# Substitutions in a minibinder directed at the chaperone IbpA

Target, the HSP20-family chaperone IbpA from Candidatus Kryptonia (possibly a single domain): MLKDKAITKKSFTTYITPPADLYETKDSYMIFLDMPGVSRDDLNVKVVDNRLIVQGKFEITKPKDSEVLFSELEKGEYRREFILSGDIDRNKIEAKLVNGVLTLTLAKREESKEIEIKIN

Starting minibinder, 86 residues: SEYLEYLIERFRKAALSNSEDADEEAEELAREILDEVKRILSKVDDEAKKEEIKLEVKTALNSLRRGERRIALFYFLNIQKELQAL

Folding the sequences together gives this model.
């Protein structure tokens, strides 16, 4: 039977741990993730318990001229998790995606909400 | 522990270095840090805290295997703070 040859293209998901780096500033930690091919609509950043979870989906573009004999639709998904230290304020996490680089800014908790009181 | 502080400070210098030997030095120091953390944890009765710290150590080592020395440093510094609070 030759009817099976009309099989549609298969979709495969390749899972990638994106390269990352981290810098500490006075008031924050900054994490940079290389996630080329991800648009903002396909990016998900969330906090669950003490974990910061990053997911980003993309499609892999293939050259056209040789696809008749070997044609696959490939999808990629970046996945990365970070354990948040206790000095991070989970309510003050910012994410910015620019030119395939995700920048996460993790504000440090104020150790205490101290208000300096001047004595006149 | 003063010895753990010493190891982590040496690791920090390796992690921030552009030297060609920095990866190997950081890996060696990470193994020494792991051993010292295990020694400290052997005196800790809180099993939930022990498992939490062991997970952070594993995560730091995974980051180091990827060449992400500053991320590994981030975890080692947090582990030090947690051990000091015990």
């Amino acid at each position: 039977m030759l009817k099976d040859k009309a099989i549609t293209k298969k979709s495969f998901t390749t899972y990638i741990t994106p390269p990352a780096d981290l810098y500490e500033t006075k008031d924050s930690y900054m994490i940079f993730l290389d996630m080329p091919g991800v648009s903002r609509d396909d990016l998900n950043v969330k906090v669950v318990d003490n974990r910061l979870i990053v997911q980003g989906k993309f499609e892999i573009t293939k050259p056209k001229d040789s696809e008749v004999l070997f044609s696959e639709l490939e999808k990629g998904e970046y996945r990365r998790e970070f354990i948040l230290s206790g000095d991070i304020d989970r309510n003050k996490i910012e994410a910015k995606l620019v030119n395939g680089v995700l920048t996460l800014t993790l504000a440090k908790r104020e150790e205490s909400k101290e208000i300096e009181i001047k004595i006149n | 522990s003063e010895y753990l502080e010493y190891l982590i400070e040496r690791f920090r210098k390796a992690a921030l270095s552009n030297s060609e030997d920095a990866d190997e030095e950081a890996e060696e120091l990470a193994r020494e840090i792991l051993d010292e953390v295990k020694r400290i944890l052997s005196k800790v009765d809180d099993e939930a805290k022990k498992e939490e710290i062991k997970l952070e150590v594993k995560t730091a080592l995974n980051s180091l295997r990827r060449g992400e020395r500053r991320i590994a440093l981030f975890y080692f510094l947090n582990i030090q703070k947690e051990l000091q609070a015990l």

The site comprised target strand residues Ala20 to Tyr23, Tyr29, Arg80 and Ile83, with loop residues Thr17, Ser85 and Asp87. The binder met this mixed nonpolar and charged surface with helix 3 (Leu55, Glu56, Thr59, Arg66), a loop (Glu68) and helix 4 (Arg70, Ile71, Phe74, Tyr75, Asn78, Lys81).

All structures and binding changes were computed, not measured. Each trial made substitutions in the working design, the best binder up to that point, and was judged against it.

## Trial 1

Phenylalanine was put in place of Glu56, which lay against target Ile83, and tyrosine in place of Phe74, which touched target Leu22, Tyr29 and Ser85. The variant's predicted affinity was higher than the starting binder's, and both substitutions were carried forward.

Phe56 still met Ile83, plausibly suiting that nonpolar side chain better than a carboxylate had. Tyr74 kept the ring contacts and added hydrogen bonds to the target backbone at Ile83 and Ser85, while binder Asn78 gained a hydrogen bond to Ser85. Either substitution could have supplied the gain.

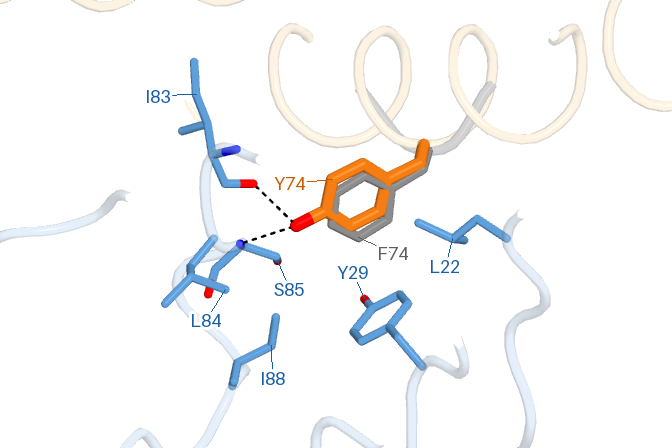
Tyrosine (new, orange) in place of Phe74 (old, gray), with target residues including Leu22, Tyr29, Ile83 and Ser85 in blue. Dashes in these pictures mark polar contacts in a single prediction; the text goes by what most predictions agree on, which may be fewer bonds.

## Trial 2

The binder received arginine in place of Glu68, leucine in place of Tyr74 and lysine in place of Leu77. Glu68 had formed a salt bridge with target Arg80 and a hydrogen bond to the Ala20 backbone. Tyr74 had bonded to the target backbone, and Leu77 had no lasting partner. For this variant, predicted binding was far lower.

The binder adopted a different position, with Leu74 against target Pro36 and Val101, Arg68 grazing target Pro19 and Lys77 grazing target Asn99. Charge reversal beside Arg80 and loss of the tyrosine may have disfavored the original arrangement.

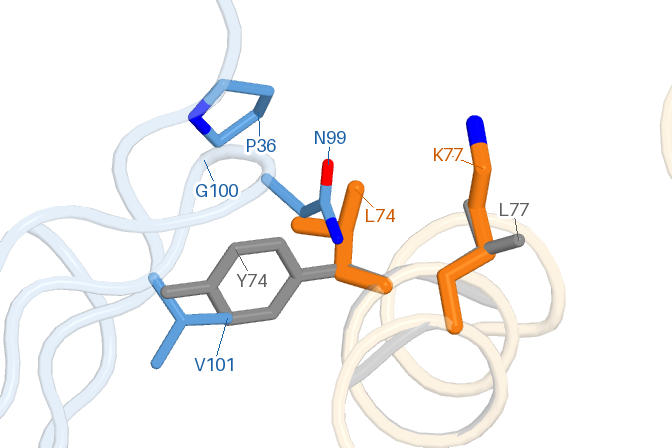
Leucine in place of Tyr74 and lysine in place of Leu77 near target Pro36, Asn99 and Val101, with the earlier binder overlaid on the variant's pose.

## Trial 3

Lysine went in place of Arg70, arginine in place of Ile71 and asparagine in place of Tyr75. Arg70 had paired with target Asp21 and hydrogen-bonded to Tyr23, Ile71 had covered target Ala20 to Leu22, and Tyr75 had touched target Ile83 and bonded to its backbone. These substitutions sent modelled binding sharply down. No reliable complex emerged, possibly because a charged side chain and a short polar one had displaced nonpolar packing.

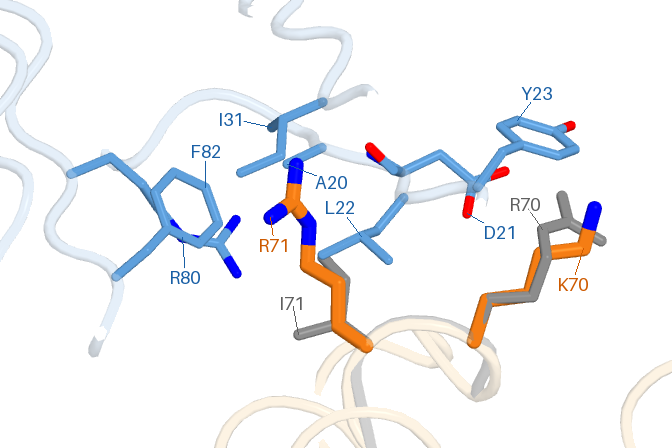
Binder Lys70 and Arg71, overlaid on the working pose near target Ala20, Asp21 and Tyr23.

## Trial 4

Tyrosine was introduced in place of both Arg70 and Ile71, which together had spanned target Ala20 to Tyr23. Binding was predicted to be greatly weakened, and the binder could not be placed with confidence. Tyrosine cannot form a salt bridge with target Asp21, and its ring may have been too bulky at position 71.

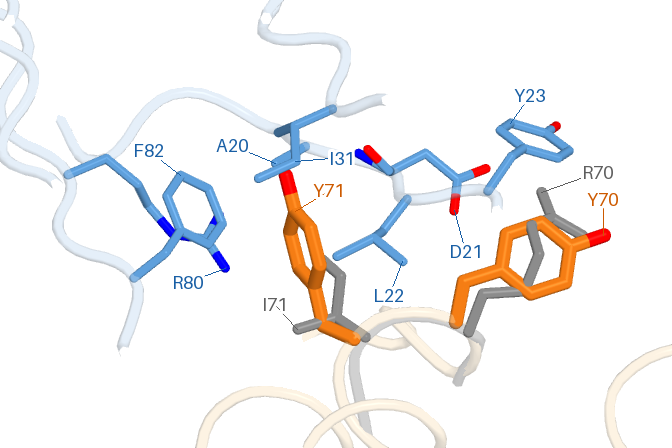
Binder Tyr70 and Tyr71, overlaid on the working pose near target Ala20 to Tyr23.

## Trial 5

This trial put aspartate in place of Glu68, the partner of target Arg80 and Ala20, and leucine in place of Tyr75, the partner of target Ile83. The variant's computed affinity was far lower, and its orientation was uncertain. Aspartate kept the charge with less reach, and leucine lacked the hydroxyl, so charge and hydrophobicity alone were apparently insufficient.

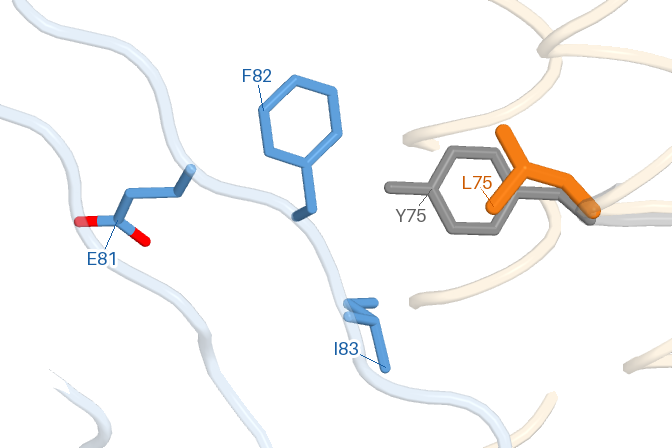
Binder Leu75, overlaid on the working pose near target Glu81, Phe82 and Ile83.

## Trial 6

Methionine stood in place of Phe56, alanine in place of Glu68 and leucine in place of Arg70. The original residues had contacted target Ile83, Arg80 and Asp21, respectively. For this combination, expected binding was much lower. No dependable structure resulted, perhaps because the neutral replacements could not pair with Arg80 and Asp21.

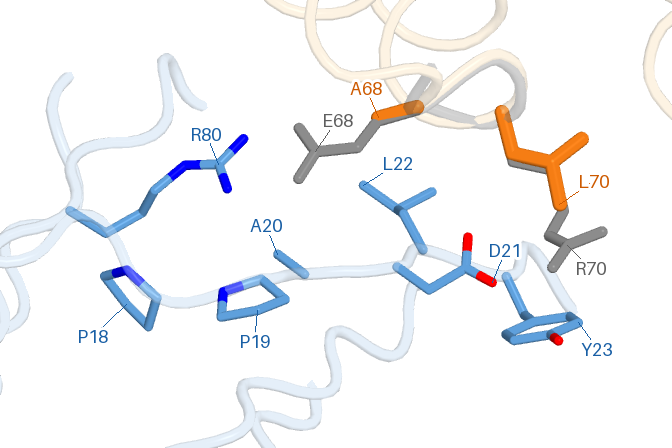
Binder Ala68 and Leu70, overlaid on the working pose near target Asp21, Tyr23 and Arg80.

## Trial 7

The substitutions were histidine in place of Leu55, valine in place of Phe56 and arginine in place of Glu68. Leu55 and Phe56 had rested on target Ile83, and Glu68 had paired with target Arg80. With these changes, predicted binding fell steeply. The interface was unresolved, but repulsion from Arg80 and poorer cover of Ile83 were plausible causes.

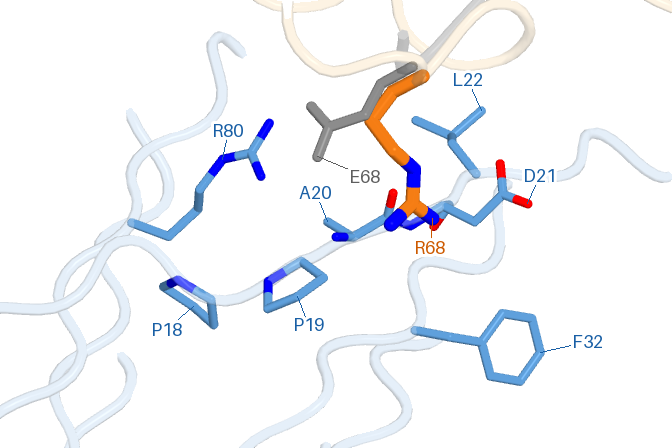
Binder Arg68, overlaid on the working pose near target Pro19, Ala20 and Arg80.

## Trial 8

Tyrosine was tried in place of Phe56, which touched target Ile83, and glutamine in place of Arg66, which touched target Thr17 and lay near the like-charged target Arg80. The prediction was for weakened binding.

Tyr56 stayed on Ile83, whereas Gln66 made no persistent contact. Any relief of charge repulsion was apparently outweighed by the lost Thr17 packing, the added hydroxyl at position 56, or both.

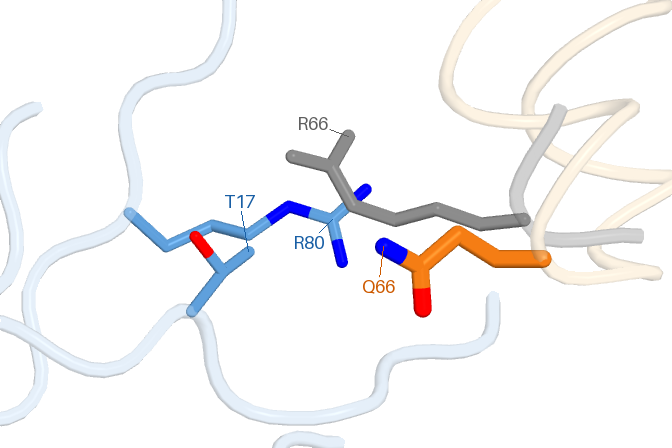
Glutamine in place of Arg66, with target Thr17 and Arg80.

## Trial 9

The variant carried arginine in place of Glu68, valine in place of Ile71 and glutamate in place of Tyr75. These positions had met target Arg80, Ala20 to Leu22, and Ile83, respectively. Its modelled affinity was far below that of the working design, with no trustworthy placement. A positive charge facing Arg80 and a carboxylate facing nonpolar Ile83 were both likely liabilities.

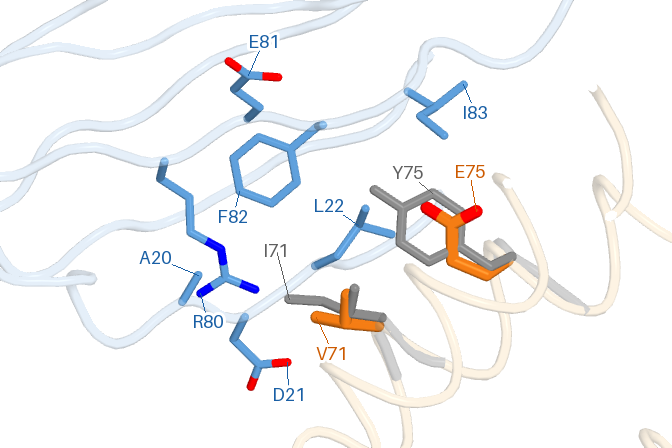
Binder Val71 and Glu75, overlaid on the working pose near target Ala20, Leu22 and Ile83.

## Trial 10

Isoleucine went in place of Arg70, aspartate in place of Tyr74 and phenylalanine in place of Tyr75. The arginine had paired with target Asp21, and both tyrosines had bonded to the target backbone at Ile83. For this set, computed binding was much lower, and the geometry was undetermined. Loss of those polar interactions, or of the ring at position 74, could have accounted for the drop.

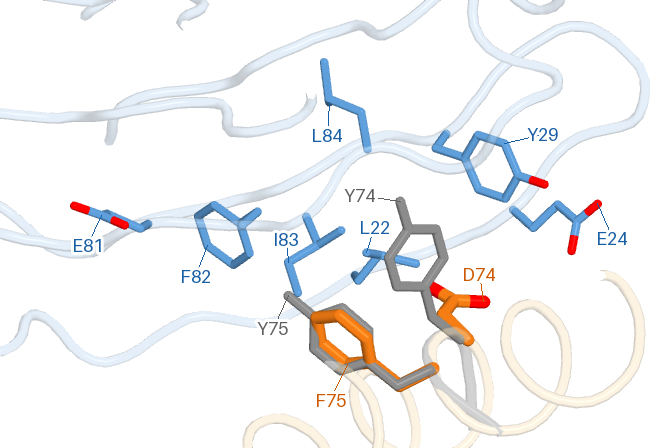
Binder Asp74 and Phe75, overlaid on the working pose near target Leu22, Glu24, Tyr29 and Ile83.

## Trial 11

Tyrosine was put in place of Glu68, which had engaged target Ala20 and Arg80, and valine in place of Tyr74, which had lain against target Leu22, Tyr29 and Ser85. The pair brought predicted binding far down and left no convincing complex. Valine was probably too short to fill the ring's space, and position 68 had also lost its charge.

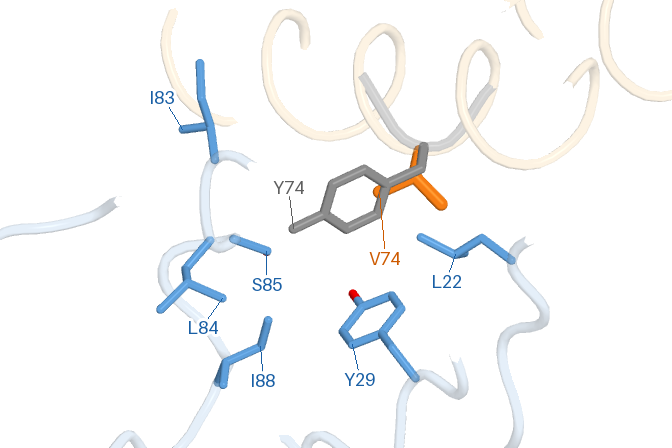
Binder Val74, overlaid on the working pose near target Leu22, Tyr29 and Ser85.

## Trial 12

The binder took isoleucine in place of Thr59, arginine in place of Glu68 and glutamine in place of Arg70, altering neighbors of target Ile83, Arg80 and Asp21, respectively. Binding was computed to be severely weakened, and contacts could not be assigned. The charge match to Arg80 and Asp21 was gone, which may have outweighed any benefit of a more hydrophobic residue 59.

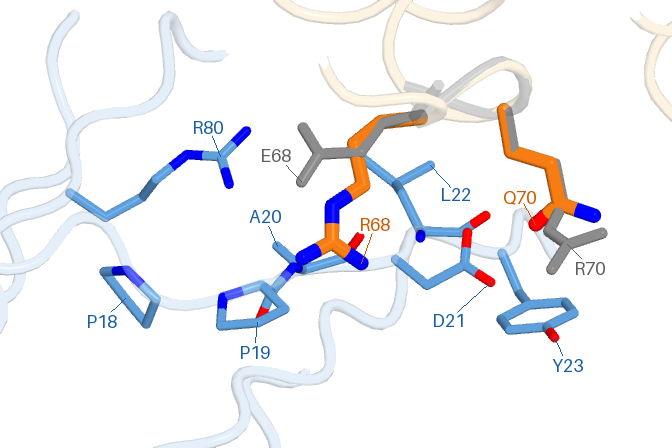
Binder Arg68 and Gln70, overlaid on the working pose near target Asp21, Tyr23 and Arg80.

## Trial 13

Tyrosine was introduced in place of Leu55, a contact of target Ile83, and glutamine in place of Tyr74, a contact of target Leu22, Tyr29 and Ser85. The variant's expected affinity was far lower, with no well-defined binding mode. Glutamine can form hydrogen bonds but may have missed the aromatic packing; crowding at position 55 was also possible.

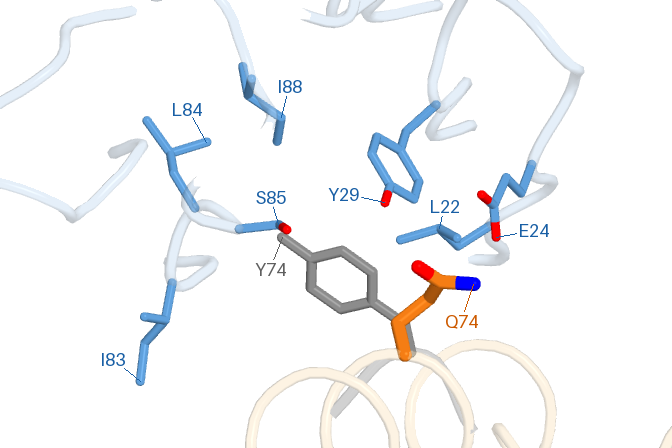
Binder Gln74, overlaid on the working pose near target Leu22, Tyr29 and Ser85.

## Trial 14

This trial combined aspartate in place of Arg66, valine in place of Tyr74 and histidine in place of Asn78. Arg66 had touched target Thr17, and the other two had hydrogen-bonded to target Ser85. For these substitutions, modelled binding was much lower, and the binder's position was unclear. Any attraction between Asp66 and target Arg80 seemingly failed to offset disruption around Ser85.

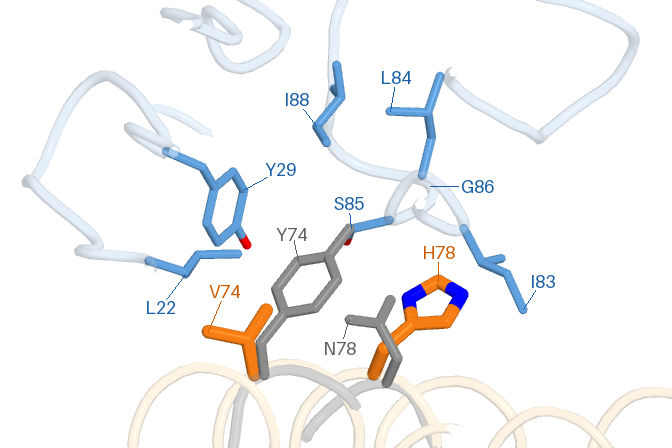
Binder Val74 and His78, overlaid on the working pose near target Tyr29, Ile83 and Ser85.

## Trial 15

Valine stood in place of Ile71, which had covered target Ala20 to Leu22, and asparagine in place of Tyr75, which had engaged target Ile83. Together they took predicted binding sharply down, and no reliable structure was obtained. Asparagine was the more drastic change and may have been unable to reach the Ile83 backbone, although the effects were not separated.

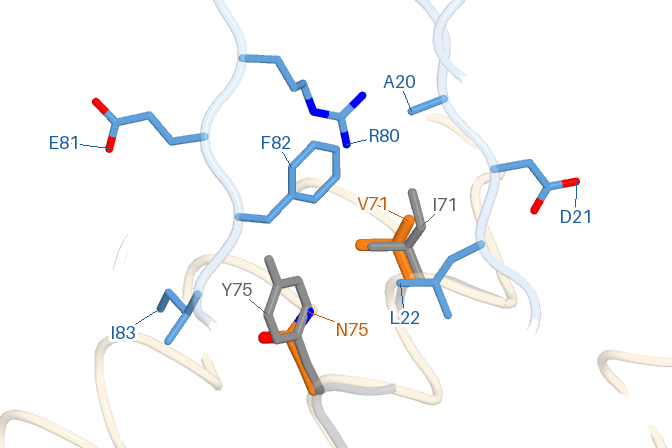
Binder Val71 and Asn75, overlaid on the working pose near target Ala20, Leu22 and Ile83.

## Trial 16

The substitutions were valine in place of Ile71, methionine in place of Tyr74 and serine in place of Tyr75. Among them, the old residues had covered target Ala20 to Leu22, Tyr29, Ile83 and Ser85. The prediction was for greatly weakened binding, without a credible interface. Removing both tyrosines probably cost ring packing as well as backbone hydrogen bonds.

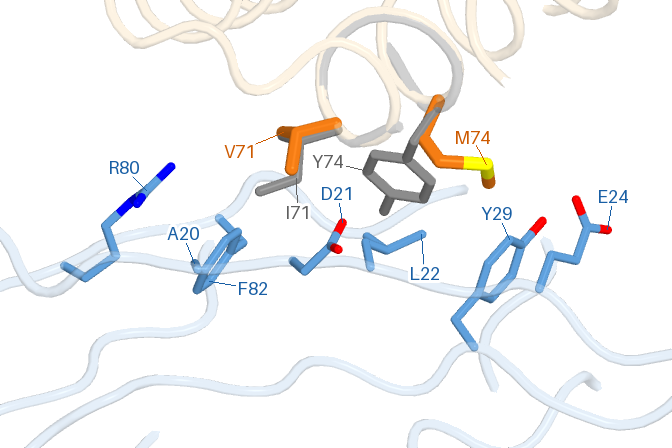
Binder Val71 and Met74, overlaid on the working pose near target Ala20, Leu22 and Tyr29.

## Trial 17

Valine in place of Ile71 was paired with phenylalanine in place of Asn78. Ile71 had touched target Ala20 to Leu22, and Asn78 had hydrogen-bonded to target Ser85. The variant's predicted affinity was similar to that of the working design, which was retained.

Val71 kept Ala20 and Asp21 but lost Leu22. Phe78 exchanged the hydrogen bond for packing along target Ile83, Leu84 and Ser85. The changes may have been individually mild or mutually compensating. Either way, valine was tolerated here, suggesting that the tyrosine replacements mattered more in trials 15 and 16.

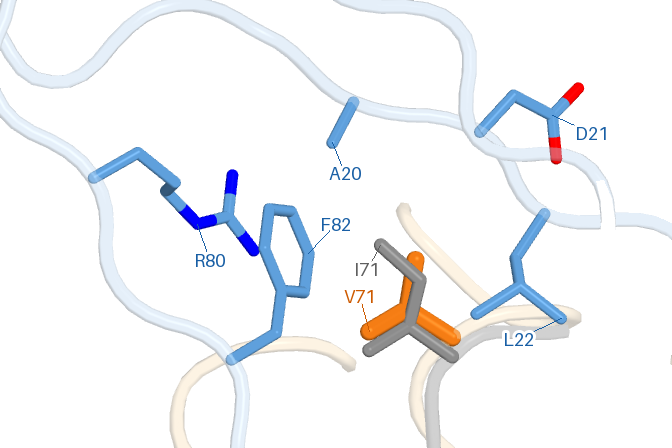
Valine in place of Ile71, with target Ala20, Asp21 and Leu22.

## Trial 18

Lysine went in place of Leu77, serine in place of Asn78 and alanine in place of Glu82. Of these helix 4 residues, only Asn78 had made a lasting contact, with target Ser85. For this variant, predicted binding was higher, and all three substitutions were kept.

Lys77 formed a salt bridge with target Glu24, Ser78 only brushed Ser85, and Ala82 had no stable partner. Binder Tyr74 gained contact with target Ile88, and binder Lys81 added a hydrogen bond to target Tyr29 and packing against Asp87. Binder Glu68 lost its hydrogen bond to target Ala20. The new salt bridge was a plausible contributor but was not isolated. Lys77 had not formed it in trial 2, so any benefit probably depended on the surrounding interface.

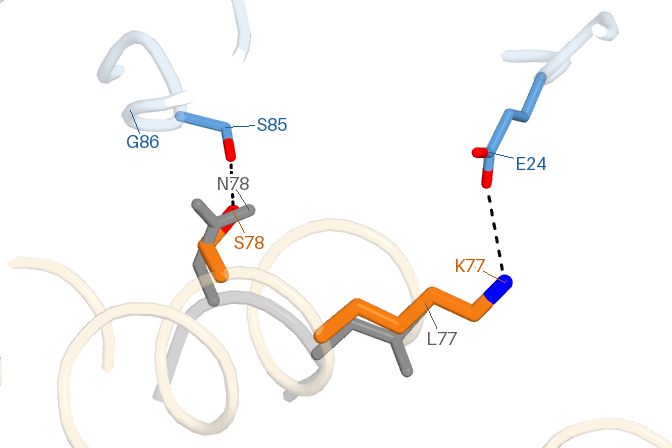
Lysine in place of Leu77 and serine in place of Asn78, with target Glu24, Ser85 and Gly86.

## Final design and the target's preferences

The best design came from trial 18: SEYLEYLIERFRKAALSNSEDADEEAEELAREILDEVKRILSKVDDEAKKEEIKLFVKTALNSLRRGERRIALYYFKSIQKALQAL

It carried Phe56 and Tyr74 from trial 1, together with Lys77, Ser78 and Ala82. Its predicted binding was far better than that of the starting binder, and its interface was modelled with confidence.

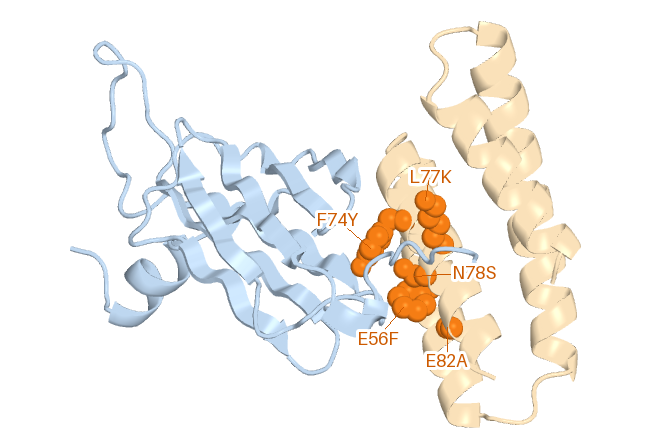
The final complex, with the target in pale blue, the binder in pale orange and side chains that differ from the start as orange spheres.

The predictions favored tyrosines at binder positions 74 and 75, whose rings packed against the target while their hydroxyls could reach its backbone. They also favored nonpolar cover of target Ile83 by Leu55 and Phe56, and a branched aliphatic residue at 71 over target Ala20 and Asp21. Around this core lay complementary charges: binder Glu68, Arg70, Lys77 and Lys81 opposite target Arg80, Asp21, Glu24 and Asp87, respectively. Arg66 remained against target Thr17, and position 78 accepted varied side chains.

Every variant that replaced Glu68, Arg70, Tyr74 or Tyr75 was predicted to bind far more weakly, although none was changed alone. The predictions therefore favored preserving these four, avoiding reversed or neutralized charges at 68 and 70 and smaller side chains at 74 and 75, and seeking further contacts at the edge of the interface.